A nanobody against an AraC-type arabinose-binding/dimerisation domain

The starting design was a 113-residue nanobody directed at an AraC-type arabinose-binding/dimerisation domain-containing protein from the Microgenomates group. All structures and binding outcomes described here were computed, and none was measured in an assay.

Target sequence: MNTGNIIEEIKKKYPGKTIILDPEEDPTEIICEIDPTADHAERSIALAVVGKSKSHVHKKSTEVYEAIKGQLIVYTNGKKFMLQEGEKMTIKPGEVHYAEGNEAWFLTYSEPGWRLDDHIVNFKAKP

Starting design: QVQLVESGGGLVQPGRSLRLSCAASGYISSIKTRAWYRQAPGKQRELVASITSLGYTSYADSVKGRFTISRDNGKNTVYLQMNSLKPEDTAVYYCNVPMGGYWGQGTQVTVSS

Residues are numbered sequentially along each chain, without an antibody numbering scheme. The nanobody lay across the target's Ile19–Leu21 strand and its flanking loops. In CDR1, Thr33 hydrogen-bonded to the backbone of target Ile19, while CDR2 stretched from the target's N-terminal helix to its Glu24. Met99 of CDR3 rested against target Ile20, Ile31 and Trp114, and framework Tyr37 and Trp103 met target Ala38.

Round 1. The changes were p.Ile31Val/p.Tyr56Phe. Binder Ile31 had grazed target Glu24, and Tyr56 had rested on target Gly4 and Ile7. With this pair, the binder was predicted to hold the target far less firmly, and the starting design was kept. Both replacements made the same contacts as before, leaving the loss unexplained.

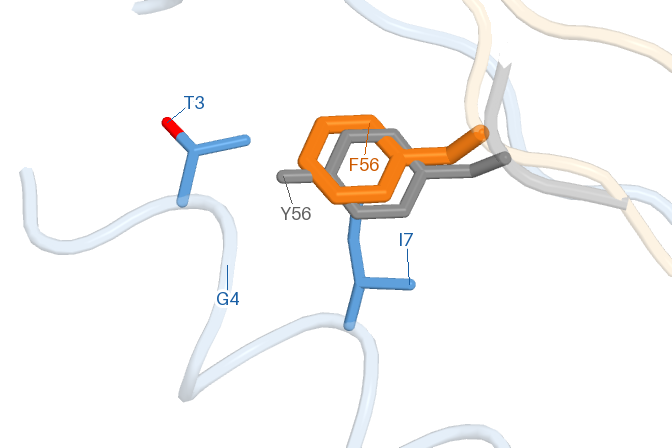
The p.Tyr56Phe change near target Thr3, Gly4 and Ile7, with the old side chain gray, the new one orange and target residues blue. Only one of the repeated predictions is pictured each time, with dashes for its possible hydrogen bonds; the description keeps to bonds found in a majority of the models.

Round 2. Next came p.Gly55Asp/p.Ser58Asn/p.Pro98Ala. Gly55 had lacked a steady contact, Ser58 had touched target Gly16 and hydrogen-bonded to the Lys17 backbone, and Pro98 had covered target Thr18 and Ile20. Of the starting design and this variant, the former was by far the better predicted binder, and it stayed. The variant found no reliable placement. Replacing glycine and proline may have disturbed the loops, but no single change could be blamed.

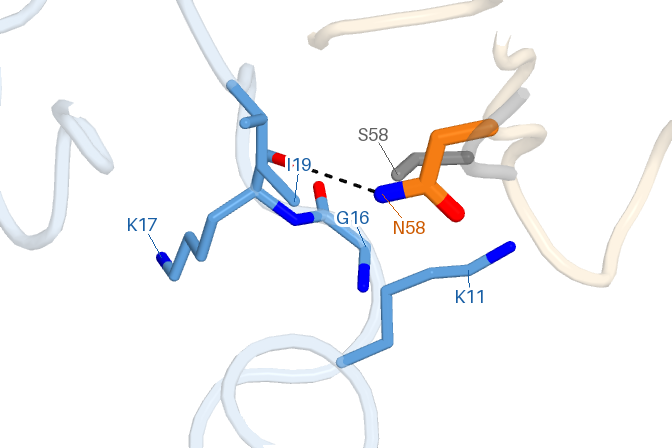
The p.Ser58Asn change beside target Lys11, Gly16, Lys17 and Ile19.

Round 3. The change p.Ser53Arg replaced a serine that hydrogen-bonded to target Glu24 through both backbone and side chain. Carrying it, the binder was expected to attach far less firmly, and it was dropped. No dependable binding geometry emerged. Although arginine complements glutamate in charge, it was probably too long for so close an approach.

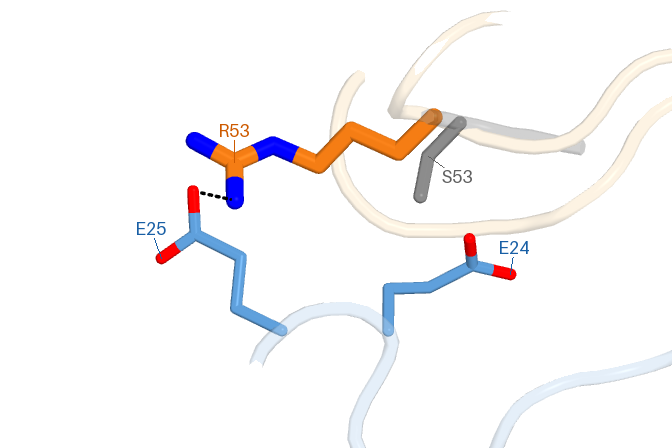
The p.Ser53Arg change near target Glu24 and Glu25.

Round 4. The binder was changed by p.Ser30Asp, at a CDR1 position without a steady target contact. What followed was enhanced predicted binding, and the variant became the best design so far. Asp30 formed a salt bridge with target Lys54, and binder Tyr56 gained contact with target Leu21. The added charge pair was the likely source of the benefit.

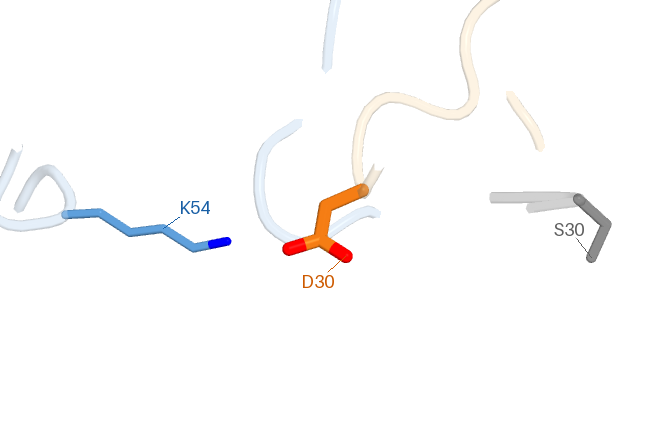
The p.Ser30Asp change and target Lys54, with the old binder laid onto the new pose.

Round 5. In p.Leu54Ile/p.Thr57Asp, the outgoing leucine had only brushed target Leu21, Glu24 and Glu25, while the threonine's backbone had hydrogen-bonded to target Lys11. With these changes, the modelled binder held the target more firmly, and both were carried forward. Ile54 settled against target Leu21 and Glu24, and Asp57 kept the backbone bond. Closer packing or a negative charge near the lysine could have helped.

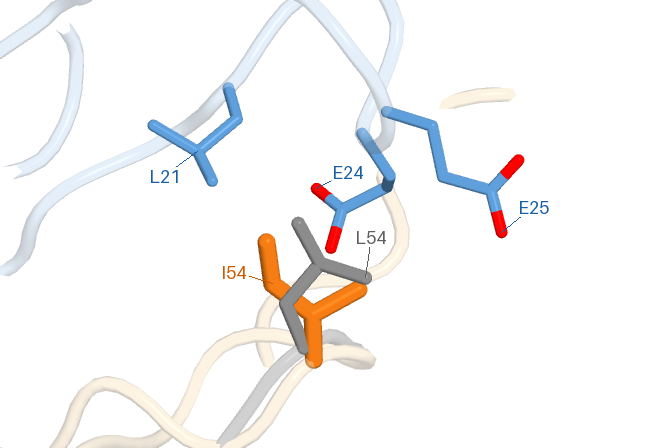
The p.Leu54Ile change beside target Leu21, Glu24 and Glu25.

Round 6. The change p.Ser58Thr added a methyl group to the residue touching target Gly16 and bonding to the Lys17 backbone. Neither the variant nor the best design so far was clearly the better predicted binder, so serine stayed. Threonine preserved both interactions and also leaned on target Lys17, apparently to little advantage.

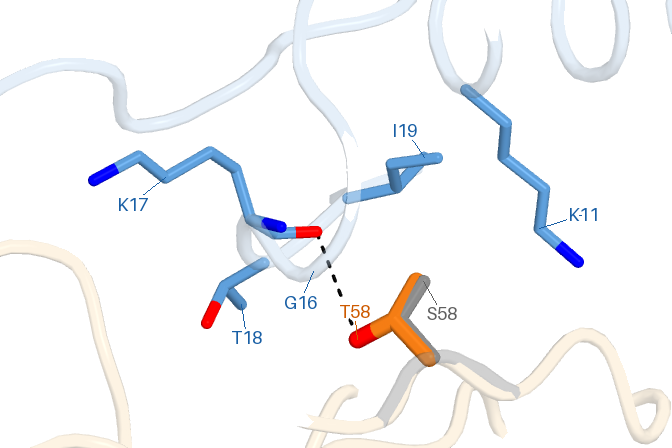
The p.Ser58Thr change among target Lys11 and Gly16 to Ile19.

Round 7. CDR1 received p.Ser29Asn/p.Ile31Trp. Both old residues had by now come to rest on target Leu116, and binder Ile31 also touched target Ile20. Carrying the pair, the binder was expected to attach about as firmly, and neither change was kept. Trp31 reached target Ile20, Ile31 and Trp114 and hydrogen-bonded to Asp22. However, both positions lost target Leu116, and binder Tyr56 left target Leu21, so gains and losses may have cancelled.

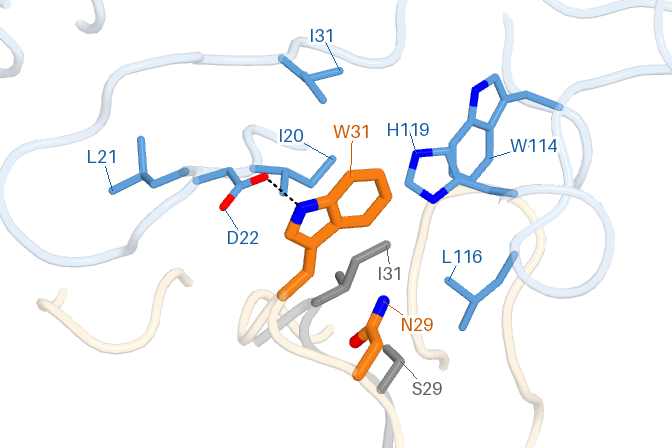
The p.Ser29Asn/p.Ile31Trp changes near target Ile20, Asp22, Trp114 and Leu116.

Round 8. The binder was changed by p.Ser50Phe/p.Ser53Glu/p.Tyr56Pro. Ser50 had lain against target Thr18, Ser53 against target Glu24, and Tyr56 against target Ile7 and Leu21. Predicted binding was severely impaired, and the set was discarded. The variant could not be placed with confidence. Crowding at position 50, repulsion between glutamates and loss of the aromatic ring were all plausible causes.

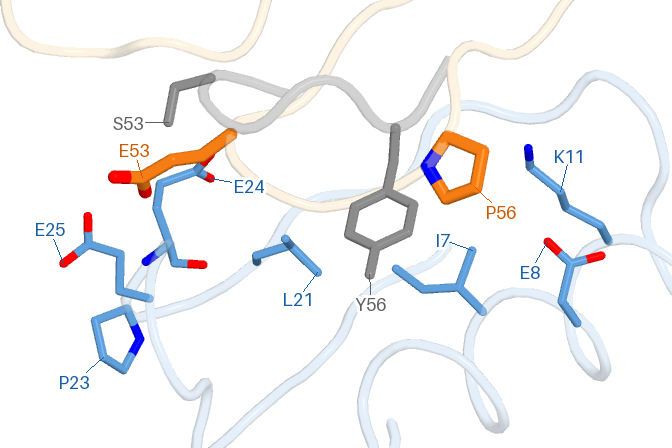
The p.Ser53Glu/p.Tyr56Pro changes near target Ile7, Leu21 and Glu24, with the variant laid onto the earlier pose.

Round 9. The set p.Ile31Val/p.Ser50Asn/p.Ser53Leu altered residues touching target Ile20 and Leu116, Thr18, and Glu24, respectively. With it, the binder was predicted to hold the target less firmly, and it was set aside. Asn50 gained hydrogen bonds to the target backbone at Gly16, Lys17 and Ile19. But Val31 lost target Leu116, Leu53 bonded to target Glu24 only through its backbone, and the Asp30 salt bridge and two framework contacts with target Ala38 disappeared. These losses apparently outweighed the new bonds.

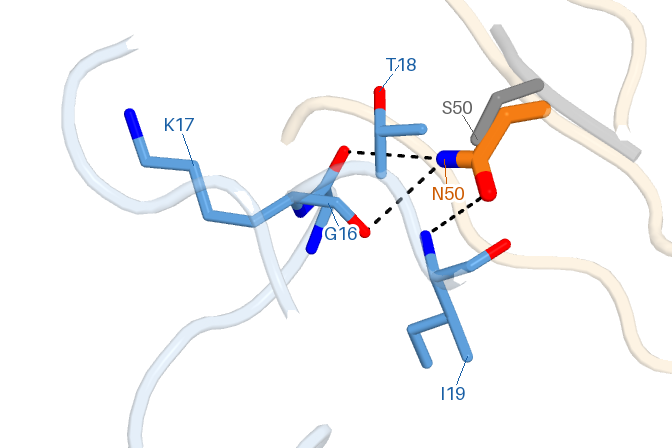
The p.Ser50Asn change beside target Gly16 to Ile19.

Round 10. The changes were p.Ile54Leu/p.Asp57Thr/p.Ser58Thr, at residues meeting target Leu21 and Glu24, Lys11, and Gly16 and Lys17, respectively. Of the two designs, the best design so far was the better predicted binder, and it remained. Thr58 spread its contacts to target Lys11 and Ile19, and Thr57 kept the backbone bond, but Leu54 only skimmed the surface. Since Thr58 alone had been neutral, the reversions at 54 and 57 were the likelier cause.

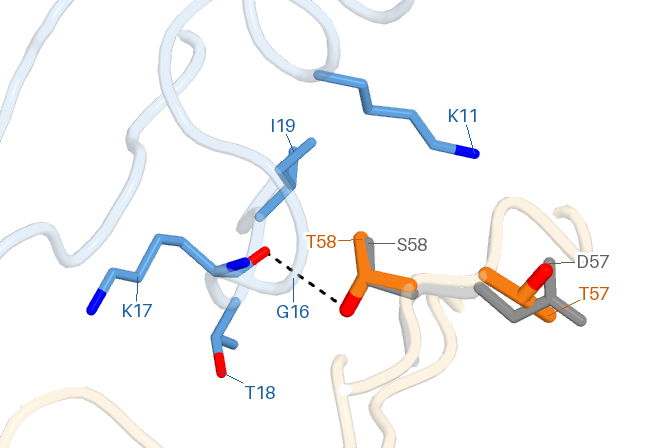
The p.Asp57Thr/p.Ser58Thr changes near target Lys11 and Gly16 to Ile19.

Round 11. The change p.Ser53Asn replaced the serine bonded twice to target Glu24. Carrying it, the binder was expected to attach with about equal firmness, so serine was retained. Asn53 kept the backbone bond and packing but lost the side-chain bond, while the backbone of binder Ile54 gained a bond to the same glutamate. The hydroxyl thus seemed replaceable by another compact polar group.

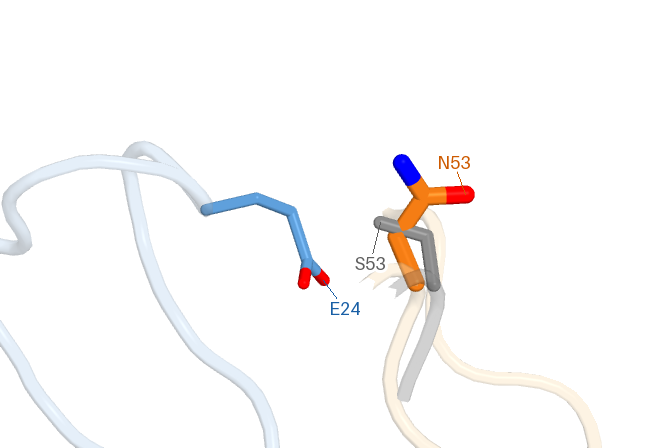
The p.Ser53Asn change beside target Glu24.

Round 12. The binder was changed by p.Asp57Pro/p.Tyr102Ile. Asp57 had bonded through its backbone to target Lys11, and Tyr102 had grazed target Leu116. A large impairment of predicted binding followed, and the pair was rejected. Pro57 kept the bond, and Ile102 made no steady contact. Binder Thr52 gained target Ile19, but Ser53 lost its backbone bond to target Glu24 and Tyr56 left target Leu21, suggesting that proline may have distorted CDR2.

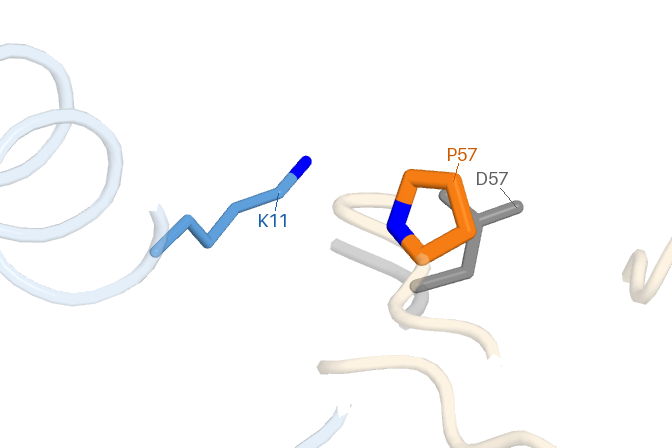
The p.Asp57Pro change beside target Lys11.

Round 13. In p.Ser29Arg/p.Ile31Met/p.Thr52Phe, the old residues had touched target Leu116, Ile20 and Leu116, and Leu21, respectively. With these changes, the binder was predicted to hold the target far less firmly, and none was kept. No trustworthy complex emerged. Position 31 had already accommodated tryptophan, so bulk at 52 or 29 was the more likely obstacle.

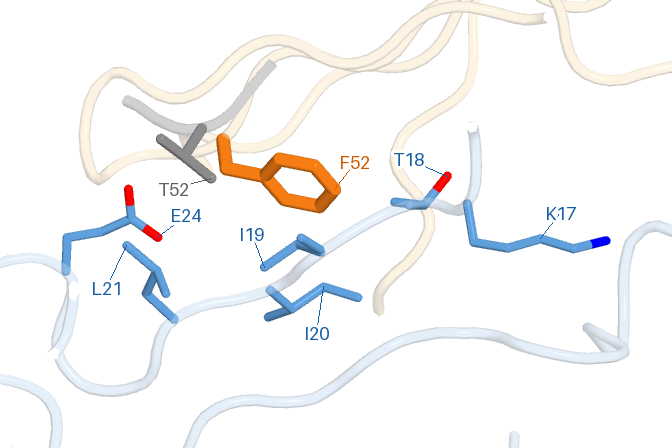
The p.Thr52Phe change near target Lys17 to Leu21 and Glu24, with the variant laid onto the earlier pose.

Round 14. The set p.Ile31Phe/p.Ile54Val/p.Ser58Thr replaced residues lying on target Ile20 and Leu116, Leu21 and Glu24, and Gly16 and Lys17, respectively. Of the two designs, the variant was the better predicted binder and became the best design so far. Phe31 kept both target contacts and added Asp22 and His119. Val54 touched only target Glu24, and Thr58 extended to target Ile19. The ring's wider coverage was a plausible contributor, though it was not tested alone.

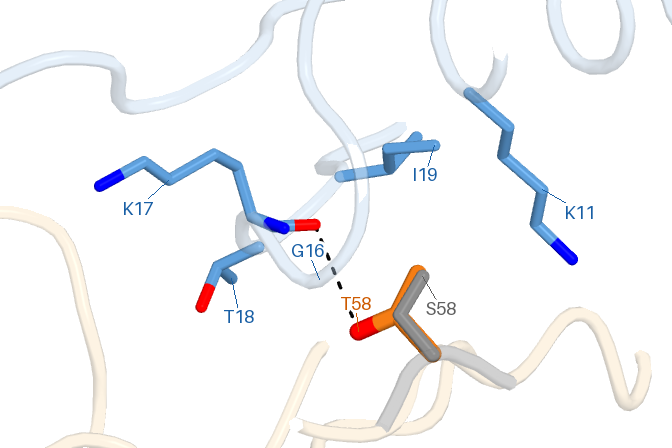
The p.Ser58Thr change amid target Lys11 and Gly16 to Ile19.

Round 15. The pair p.Val54Leu/p.Asp57Thr altered the valine against target Glu24 and the aspartate bonded to target Lys11. Carrying it, the binder was expected to attach less firmly, and it was dropped. Leu54 touched target Glu24 and Glu25, Thr57 kept the backbone bond, and binder Leu47 gained target Thr18. These contacts did not explain the decline, but it echoed round 10, suggesting a preference for β-branching at 54, negative charge at 57, or both.

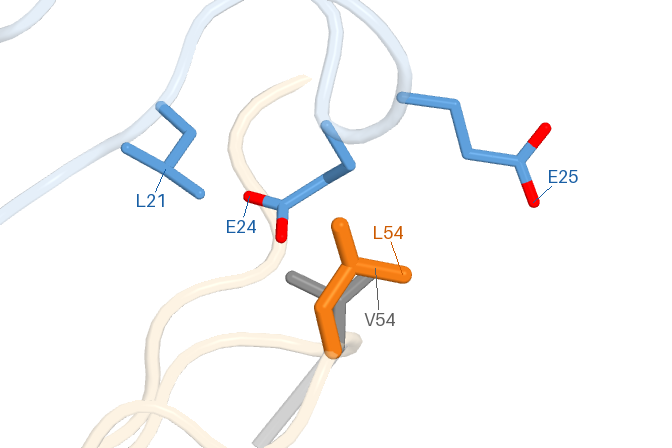
The p.Val54Leu change near target Leu21, Glu24 and Glu25.

Round 16. The binder was changed by p.Thr52Arg/p.Val54Leu, where Thr52 had rested on target Leu21 and Val54 on target Glu24. Predicted binding was greatly impaired, and the pair was discarded. The variant had no convincing placement. Earlier designs had docked with Leu54, which pointed to arginine crowding the target strand.

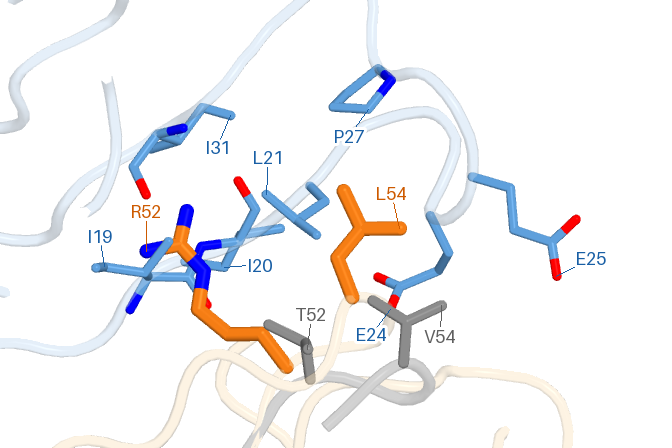
The p.Thr52Arg/p.Val54Leu changes near target Ile19 to Leu21, Glu24 and Glu25, with the variant laid onto the earlier pose.

Round 17. The changes were p.Thr33His/p.Thr52Leu/p.Tyr102Phe. Thr33 had bonded to the target's Ile19 backbone and touched Ile20, Thr52 had met target Leu21, and Tyr102 had brushed target Leu116. With this set, the binder was predicted to hold the target far less firmly, and it was not adopted. Its position on the target was uncertain. Enlarging either threonine may have obstructed the close approach to the strand.

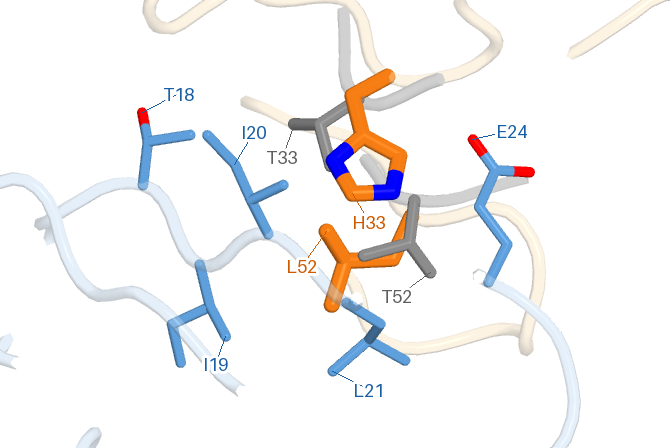
The p.Thr33His/p.Thr52Leu changes near target Thr18 to Leu21 and Glu24.

The best design overall came from round 14 and differed from the start by p.Ser30Asp/p.Ile31Phe/p.Leu54Val/p.Thr57Asp/p.Ser58Thr. It was predicted to bind far better than the starting design, through a confidently modelled interface.

Final design: QVQLVESGGGLVQPGRSLRLSCAASGYISDFKTRAWYRQAPGKQRELVASITSVGYDTYADSVKGRFTISRDNGKNTVYLQMNSLKPEDTAVYYCNVPMGGYWGQGTQVTVSS

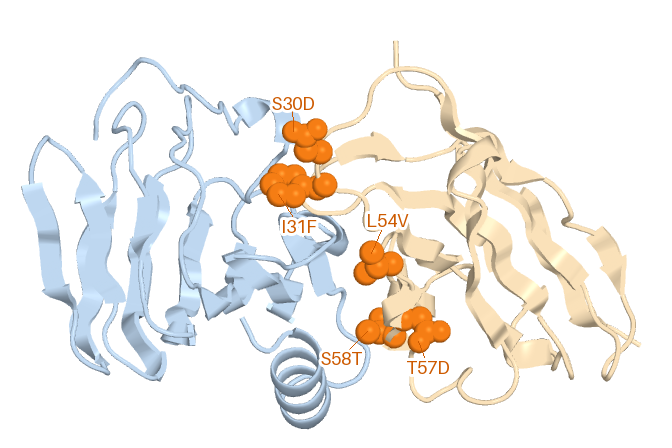
The whole final complex, with the target pale blue, the binder pale orange and side chains differing from the start as orange spheres.

The predictions favored a binder that fits closely along the target's Ile19–Leu21 strand and its flanking loops, using small hydroxyl-bearing residues at binder positions 33, 50, 52 and 58 and serine or asparagine at 53, facing target Glu24. Larger side chains belonged around this core: phenylalanine at 31 against target Ile20 and Leu116, tyrosine at 56 against target Ile7 and Leu21, and methionine at 99 against target Ile20 and Trp114, although the last was never varied. Aspartate at 30 helped on its own, though its salt bridge to target Lys54 was not among the final design's contacts. Isoleucine or valine at 54 was favored together with aspartate at 57, near target Lys11.

The predictions argued against arginine at 53 and, less directly because other changes accompanied them, against larger residues at 52, valine at 31 and proline at 56 or 57. New contacts brought no predicted gain when established ones were lost along the way.